Substitutions in a minibinder against DgcQ

The binder covered a patch of the putative diguanylate cyclase DgcQ from Comamonas thiooxydans where largely hydrophobic strands lay between helices and polar loops. It was a helical protein of 93 residues. Structures and effects on binding were all computed, not measured.

Target sequence: MSVLACDIDHFKRINDAWGHERGDMVLQLVSSTLKNNLREHDLVARLGGEEFVLLLADITLREAELIAQRIQRDLGSKNTVLPTGPKLTMSFGISSITKPSQFEQAMKEADQLLYQAKNAGRDRVHVSGVFYPDISVDIHQQWNRPAI

Starting binder: SSSLAEQQRKLRKIVLKIPDPDFAEEMARKLEKMLEEYNKSEESKVAEIAGLFLLAYLAKRRGKEEELEELEEFGEEIGAEEFLKYVRRIMRQ

Here is the predicted structure of the unmutated complex.
């Protein structure tokens, strides 16, 4: 099982610039996009205003990374809510569970990876077991790497 | 002991307390199915039980101590020992 912790990038700025009605439309678009990428045994929960967690059944870390990247593409292509604003993106942290006893640790690790992804420039996926040598490294380095 | 239908009804009642009703209904349906499989098997798959852990995590994060107590009682009723260890640990945090 894979755990995906994710956040809507710059959600406060969206609310500040476009108002809470538009922010709610963004939340609805994100929620539907997440749900459209889930299978029957997968779970999604909203943890807070702009935070979500996905539990992906029988999915490897690599497969979970591909799913997160598909969600990012879907958000970019379906963003009719902010037609003149910045790109709507999300950041992801991905960990794994092989035993029920690992749940708390896996949640903490996914959150830590999400925090690193946000500090590295947002609009990206960080995965357990991958070393990220400089979290302040710009987007150009990520553009030159496969998403896996 | 309680019947599967009674267990499913209790679990649905707890799940529907989650904010965001679209996610709550989908989770309720999936966890009702999980209980059916749990009662048929001596072994639980991580995927089948992970939803209970997520419910407890959400309840703790929202400061819902009464929901954690309900989840503890539920875990005792169905004999979910690893889930009980988790719930009891986070209740003391």
């Amino acid at each position: 099982m894979s755990v995906l912790a994710c956040d809507i990038d710059h959600f406060k700025r969206i609310n500040d610039a476009w108002g809470h009605e538009r922010g709610d439309m963004v939340l609805q678009l994100v929620s539907s996009t997440l749900k459209n990428n889930l299978r029957e045994h997968d779970l999604v929960a909203r943890l807070g205003g702009e935070e979500f967690v996905l539990l992906l059944a029988d999915i490897t870390l690599r497969e979970a990374e591909l799913i997160a990247q598909r969600i990012q593409r879907d958000l970019g292509s379906k963003n009719t809510v902010l037609p003149t604003g910045p790109k709507l993106t999300m950041s992801f942290g991905i960990s794994s569970i092989t035993k029920p006893s690992q749940f708390e640790q896996a949640m903490k690790e996914a959150d830590q990876l999400l925090y690193q992804a946000k500090n590295a420039g947002r609009d990206r996926v960080h995965v357990s077991g991958v070393f990220y040598p400089d979290i302040s490294v710009d987007i150009h380095q990520q553009w030159n790497r496969p998403a896996i | 002991s309680s019947s599967l239908a009674e267990q499913q009804r209790k679990l649905r009642k707890i799940v529907l307390k989650i904010p965001d009703p679209d996610f709550a209904e989908e989770m309720a349906r999936k966890l009702e199915k999980m209980l059916e499989e749990y009662n048929k098997s001596e072994e639980s798959k991580v995927a089948e039980i992970a939803g209970l852990f997520l419910l407890a995590y959400l309840a703790k994060r929202r400061g819902k101590e009464e929901e954690l107590e309900e989840l503890e009682e539920f875990g005792e009723e169905i004999g979910a020992e690893e889930f009980l260890k988790y719930v009891r640990r986070i209740m003391r945090q």

Each design was compared with the parent sequence, meaning the best one up to that point. All substitutions were in the binder.

The first design, Arg89Ala, changed a helix 5 arginine that formed a salt bridge with target Glu104. It underperformed in silico. Alanine made no steady contact, and losing the charge pair probably cost something in this parent.

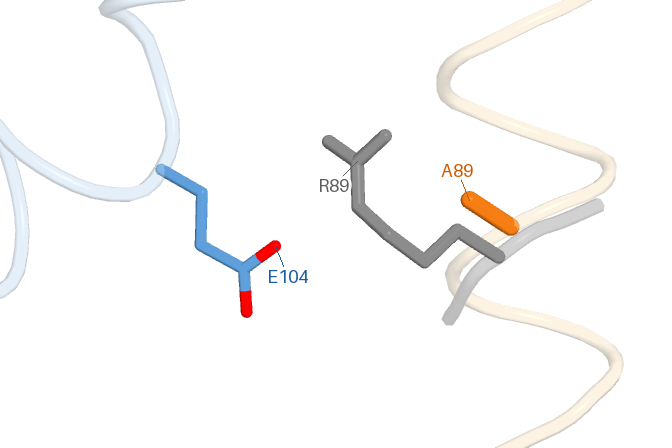
Arg89Ala beside target Glu104, with the old side chain gray, the new one orange and the target blue. Dashes in these pictures mark polar contacts in a single prediction; the text counts only contacts that most of the models share.

Lys30Phe replaced a helix 2 lysine that hydrogen-bonded to the target's Asp42 backbone and packed against its Leu43. This design underperformed by a wide margin. The ring lay against target His41, Asp42 and Leu43 but could not donate the hydrogen bond, a likely reason for the drop.

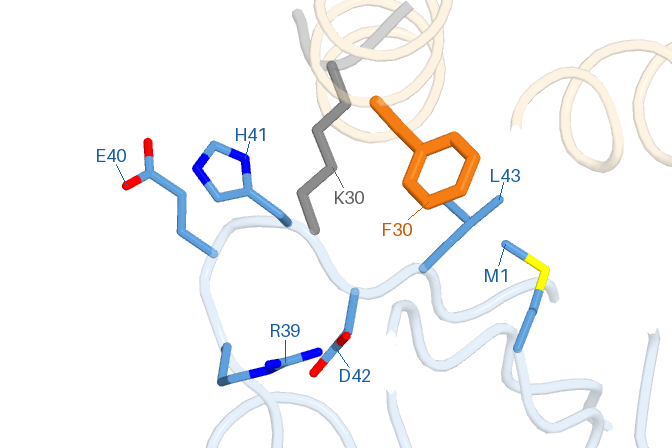
Lys30Phe with the target stretch from Arg39 to Leu43.

Tyr86Phe removed the hydroxyl from a helix 5 ring resting on target Phe103 and Glu104. The design fell behind its parent. Phenylalanine kept both partners, so the contacts did not explain why.

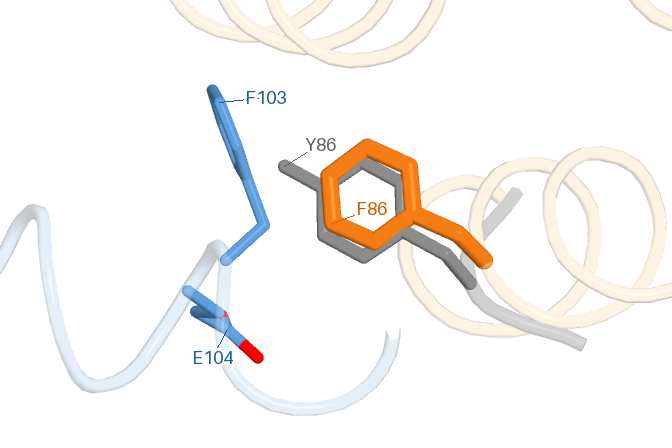
Tyr86Phe with target Phe103 and Glu104.

Val46Asn altered a helix 3 valine that touched target Met1, Ile97, Lys99 and Pro100. It outperformed in silico and became the parent sequence. Asparagine had no steady partner, but binder Leu54 gained target Leu43 and Phe103, suggesting that the helix had settled more favorably.

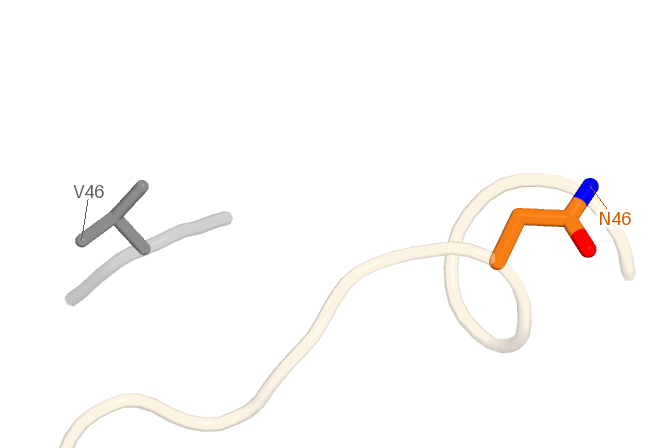
Val46Asn, with the old binder laid onto the new pose and no target residue close enough to draw.

Glu43Arg reversed the charge at a helix 3 position with no steady target contact. Performance was essentially unchanged, and the parent stayed. Arginine found no partner either, which probably explained the indifference.

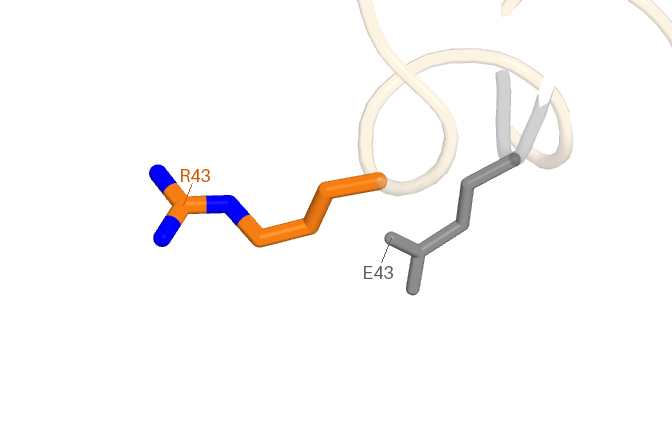
Glu43Arg, with the old binder overlaid on the new pose and no target residue in range.

The next design combined Phe23Tyr, Leu58Phe and Tyr86Phe. Binder Phe23, in a loop, sat among target Ser31, Lys35, Val44, Arg46 and Phe52; Leu58, in helix 3, touched target Ala45 and Leu47; and Tyr86 touched target Glu104. The combination underperformed badly. Tyr23 hydrogen-bonded to target Ser31 but lost Lys35, while Phe58 added target Val53 and Phe86 added Phe103. The larger side chains may have crowded the interface, though no single substitution could be blamed.

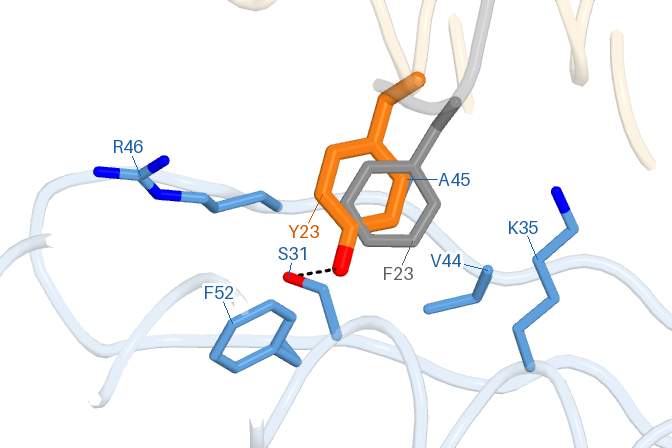
Phe23Tyr among target Ser31, Lys35, Val44, Arg46 and Phe52.

Arg61Gln changed a helix 3 arginine that lay on target Leu47 and paired with Glu51. The design ran level with its parent. Glutamine only grazed target Leu47, so the salt bridge appeared dispensable.

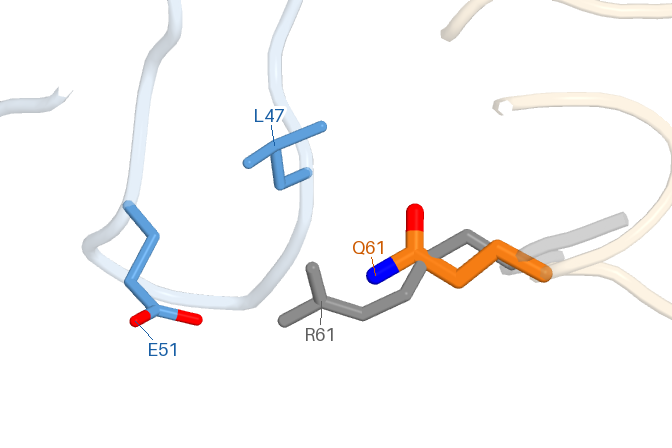
Arg61Gln with target Leu47 and Glu51.

Glu26Tyr replaced a helix 2 glutamate that just brushed target Lys35. It performed far worse in silico. Tyrosine packed against target Lys35 and Val44, but binder Asp20 came off target Arg46 and binder Asp22 lost its backbone hydrogen bond to Lys35. The ring may have displaced that loop.

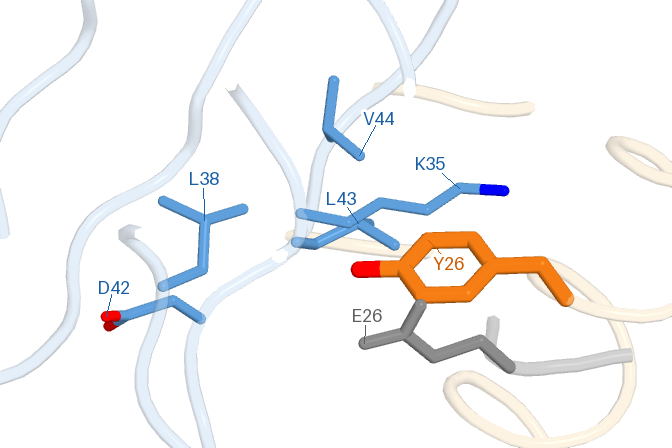
Glu26Tyr near target Lys35, Leu38 and Val44.

Ile49Glu changed a helix 3 residue in marginal contact with target Pro100. This design outperformed the parent sequence and replaced it. Glutamate packed against the proline, as did binder Asn46. With no new salt bridge there, a closer fit to the loop was a plausible cause.

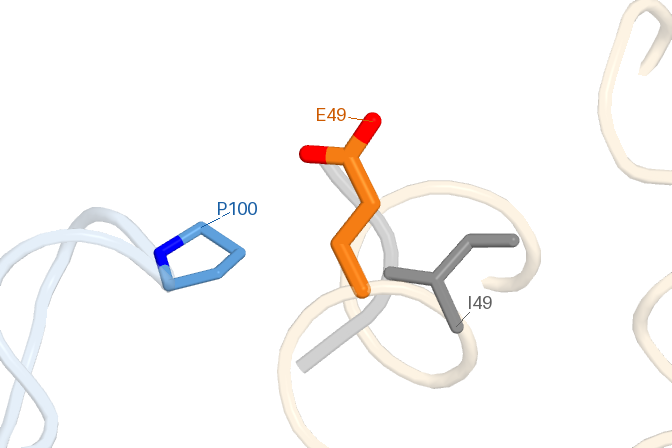
Ile49Glu beside target Pro100.

Lys30Tyr changed the lysine that now hydrogen-bonded to the target's Arg39 and Asp42 backbones and touched Glu40 and Leu43. It underperformed heavily. Tyrosine bonded to the target's His41 backbone instead. As with phenylalanine, a rigid ring seemed a poor stand-in for a flexible amine reaching the loop's carbonyls.

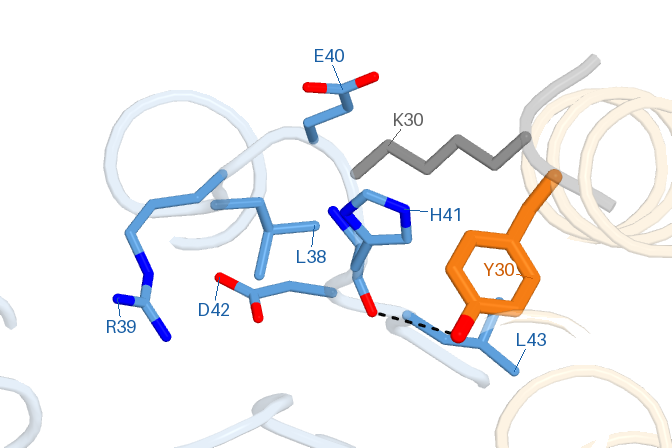
Lys30Tyr with target residues Leu38 to Leu43.

Glu26Asp shortened a side chain that by then packed against target Lys35. The design underperformed. Aspartate merely skimmed target Val44, and binder Asp20 and Asp22 lost their polar links to target Arg46 and Lys35. Both replacements at this position thus seemed to unsettle the neighboring binder loop.

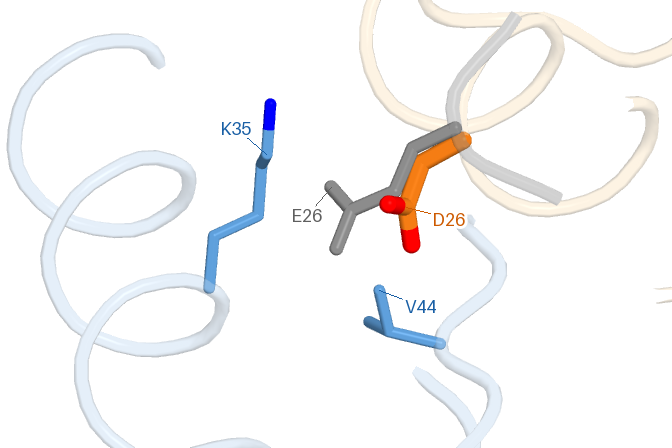
Glu26Asp with target Lys35 and Val44.

Arg62Lys replaced a helix 3 arginine hydrogen-bonded to the target's Arg46 backbone. It made no real difference and was not kept. Lysine hardly reached that residue, suggesting that the bond contributed little.

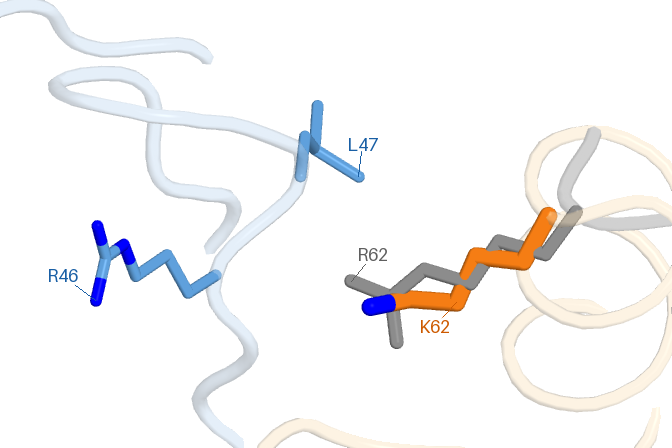
Arg62Lys with target Arg46 and Leu47.

Glu43Lys changed a glutamate that, in this parent, hydrogen-bonded to target His41 and lay near the like charge of Asp58. The design did worse in silico. Lysine made no steady contact, and binder Met34 left target His41 and Leu43. Unlike the earlier arginine substitution, this one gave up a hydrogen bond, which may explain the difference.

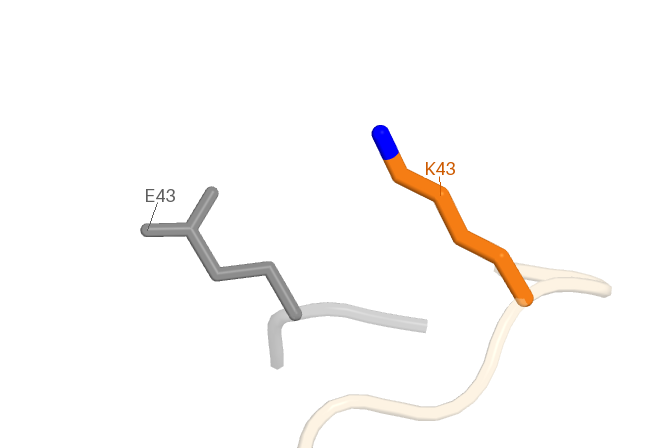
Glu43Lys, with the old binder superposed on the new pose and no target residue near enough to show.

Phe23Asn replaced the ring nestled among target Ser31, Lys35, Val44, Ala45, Arg46 and Phe52. The result fell far short of the parent. Asparagine offered only a hydrogen bond to the target's Val44 backbone, apparently little compensation for the nonpolar surface it left uncovered.

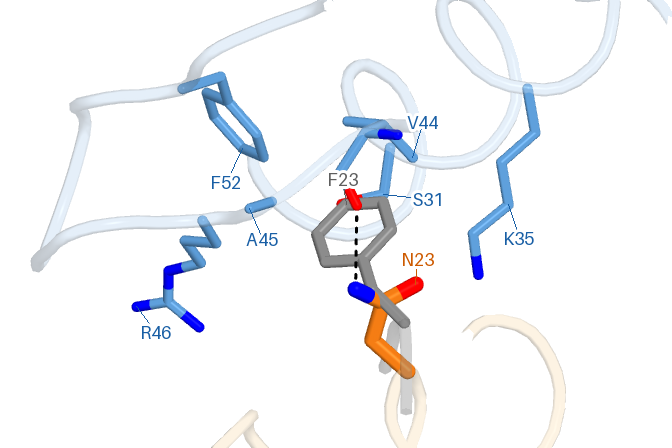
Phe23Asn among target Ser31, Lys35, Val44, Ala45, Arg46 and Phe52.

Glu49Gln, Leu54Asn and Leu58Gln came together in helix 3. The glutamate had touched target Pro100, Leu54 had covered target Val53, Leu55 and Phe103, and Leu58 had met target Leu47. The design underperformed severely. Its placement was too uncertain to assign contacts. Amides facing hydrophobic strands were a likely cause, although the substitutions were not separated.

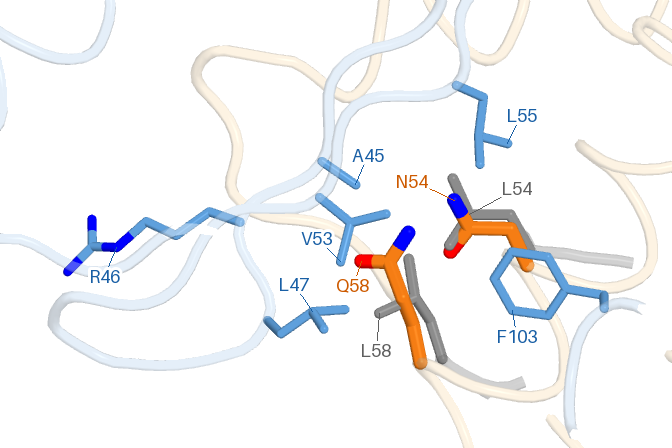
Leu54Asn and Leu58Gln with target Leu47, Val53, Leu55 and Phe103.

Another design carried Met34Arg, Asn46Glu and Phe53Ser. The helix 2 methionine had touched target His41 and Leu43, the asparagine target Pro100, and the helix 3 phenylalanine target Pro100, Ser101 and Phe103. It roughly matched the parent, which was retained. Arg34 and Ser53 hydrogen-bonded to the target's His41 and Pro100 backbones, respectively, and Glu46 stayed on the proline. These bonds may have offset lost packing and the loss of binder Arg89's salt bridge.

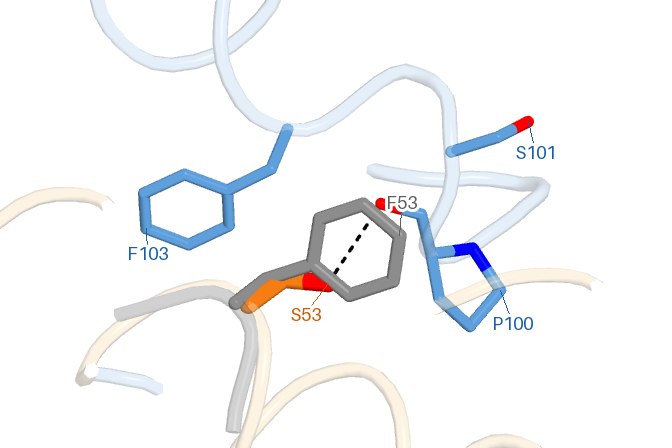
Phe53Ser with target Pro100, Ser101 and Phe103.

Ala47Arg, Glu48Phe and Phe53Ala all fell in helix 3. The alanine had touched target His41, the glutamate had no steady partner, and the phenylalanine lay on target Pro100, Ser101 and Phe103. This design outperformed in silico and took over as parent. Arg47 hydrogen-bonded to target His41, packed against Ala57 and formed a salt bridge with Asp58. Binder Phe48 made no steady contact, and Ala53 kept only target Phe103. The arginine's polar links offered an attractive explanation, but it was never tested alone.

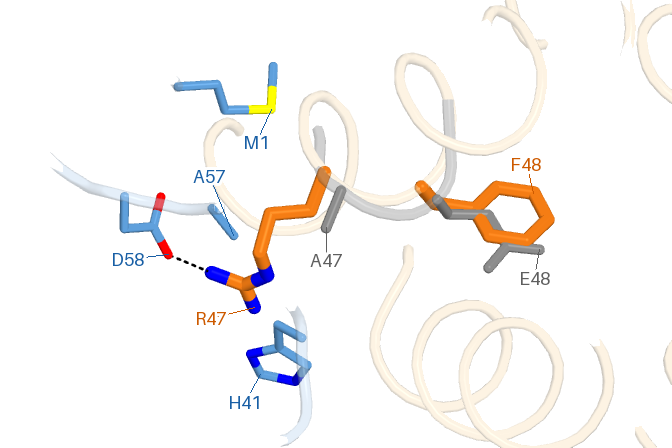
Ala47Arg and Glu48Phe with target Met1, His41, Ala57 and Asp58.

Tyr57Trp, Tyr86Phe and Gln93Met were then combined. Binder Tyr57, in helix 3, lay on target Leu47, Phe103 and Met107; Tyr86 on target Ser101, Phe103 and Glu104; and the terminal Gln93 grazed target Glu104. Performance held about level, so the parent stood. Both new rings kept the same partners and methionine packed against target Glu104, perhaps too little change to matter.

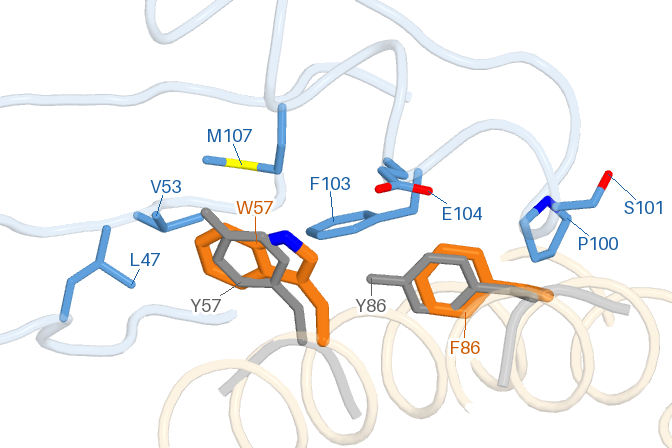
Tyr86Phe and Tyr57Trp with target Leu47, Ser101, Phe103, Glu104 and Met107.

The best design carried Val46Asn, Ala47Arg, Glu48Phe, Ile49Glu and Phe53Ala. It far outperformed the starting binder in silico, with a confidently predicted interface.

Final binder: SSSLAEQQRKLRKIVLKIPDPDFAEEMARKLEKMLEEYNKSEESKNRFEAGLALLAYLAKRRGKEEELEELEEFGEEIGAEEFLKYVRRIMRQ

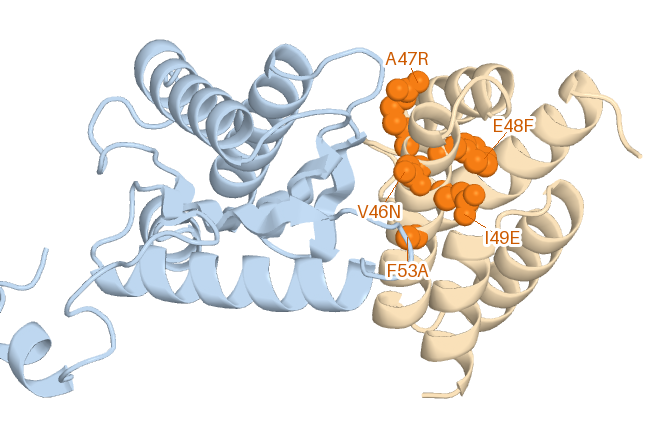
The final complex, with the target pale blue, the binder pale orange and the substituted side chains as orange spheres.

The predictions favored a hydrophobic center with polar anchors around it. In the center, binder Phe23 covered the site around target Val44 and Phe52, binder Leu54 and Leu58 lay on the strands, and aromatic rings at binder positions 57 and 86 met target Phe103. Around it, the models favored binder Lys30 for the target's loop backbone, Glu26 beside target Lys35 and Glu43 near target His41. They also preferred binder Asn46 and Glu49 near target Pro100 and, within a combined change, Arg47 facing target Asp58. Binder Arg89 was worth keeping, whereas positions 61 and 62 tolerated change and position 53 did not need a ring. The changes to avoid were aromatics at binder positions 26 and 30, a shorter acid at 26, a small polar residue at 23, the lone loss of Tyr86's hydroxyl and, probably, amides in place of the central leucines.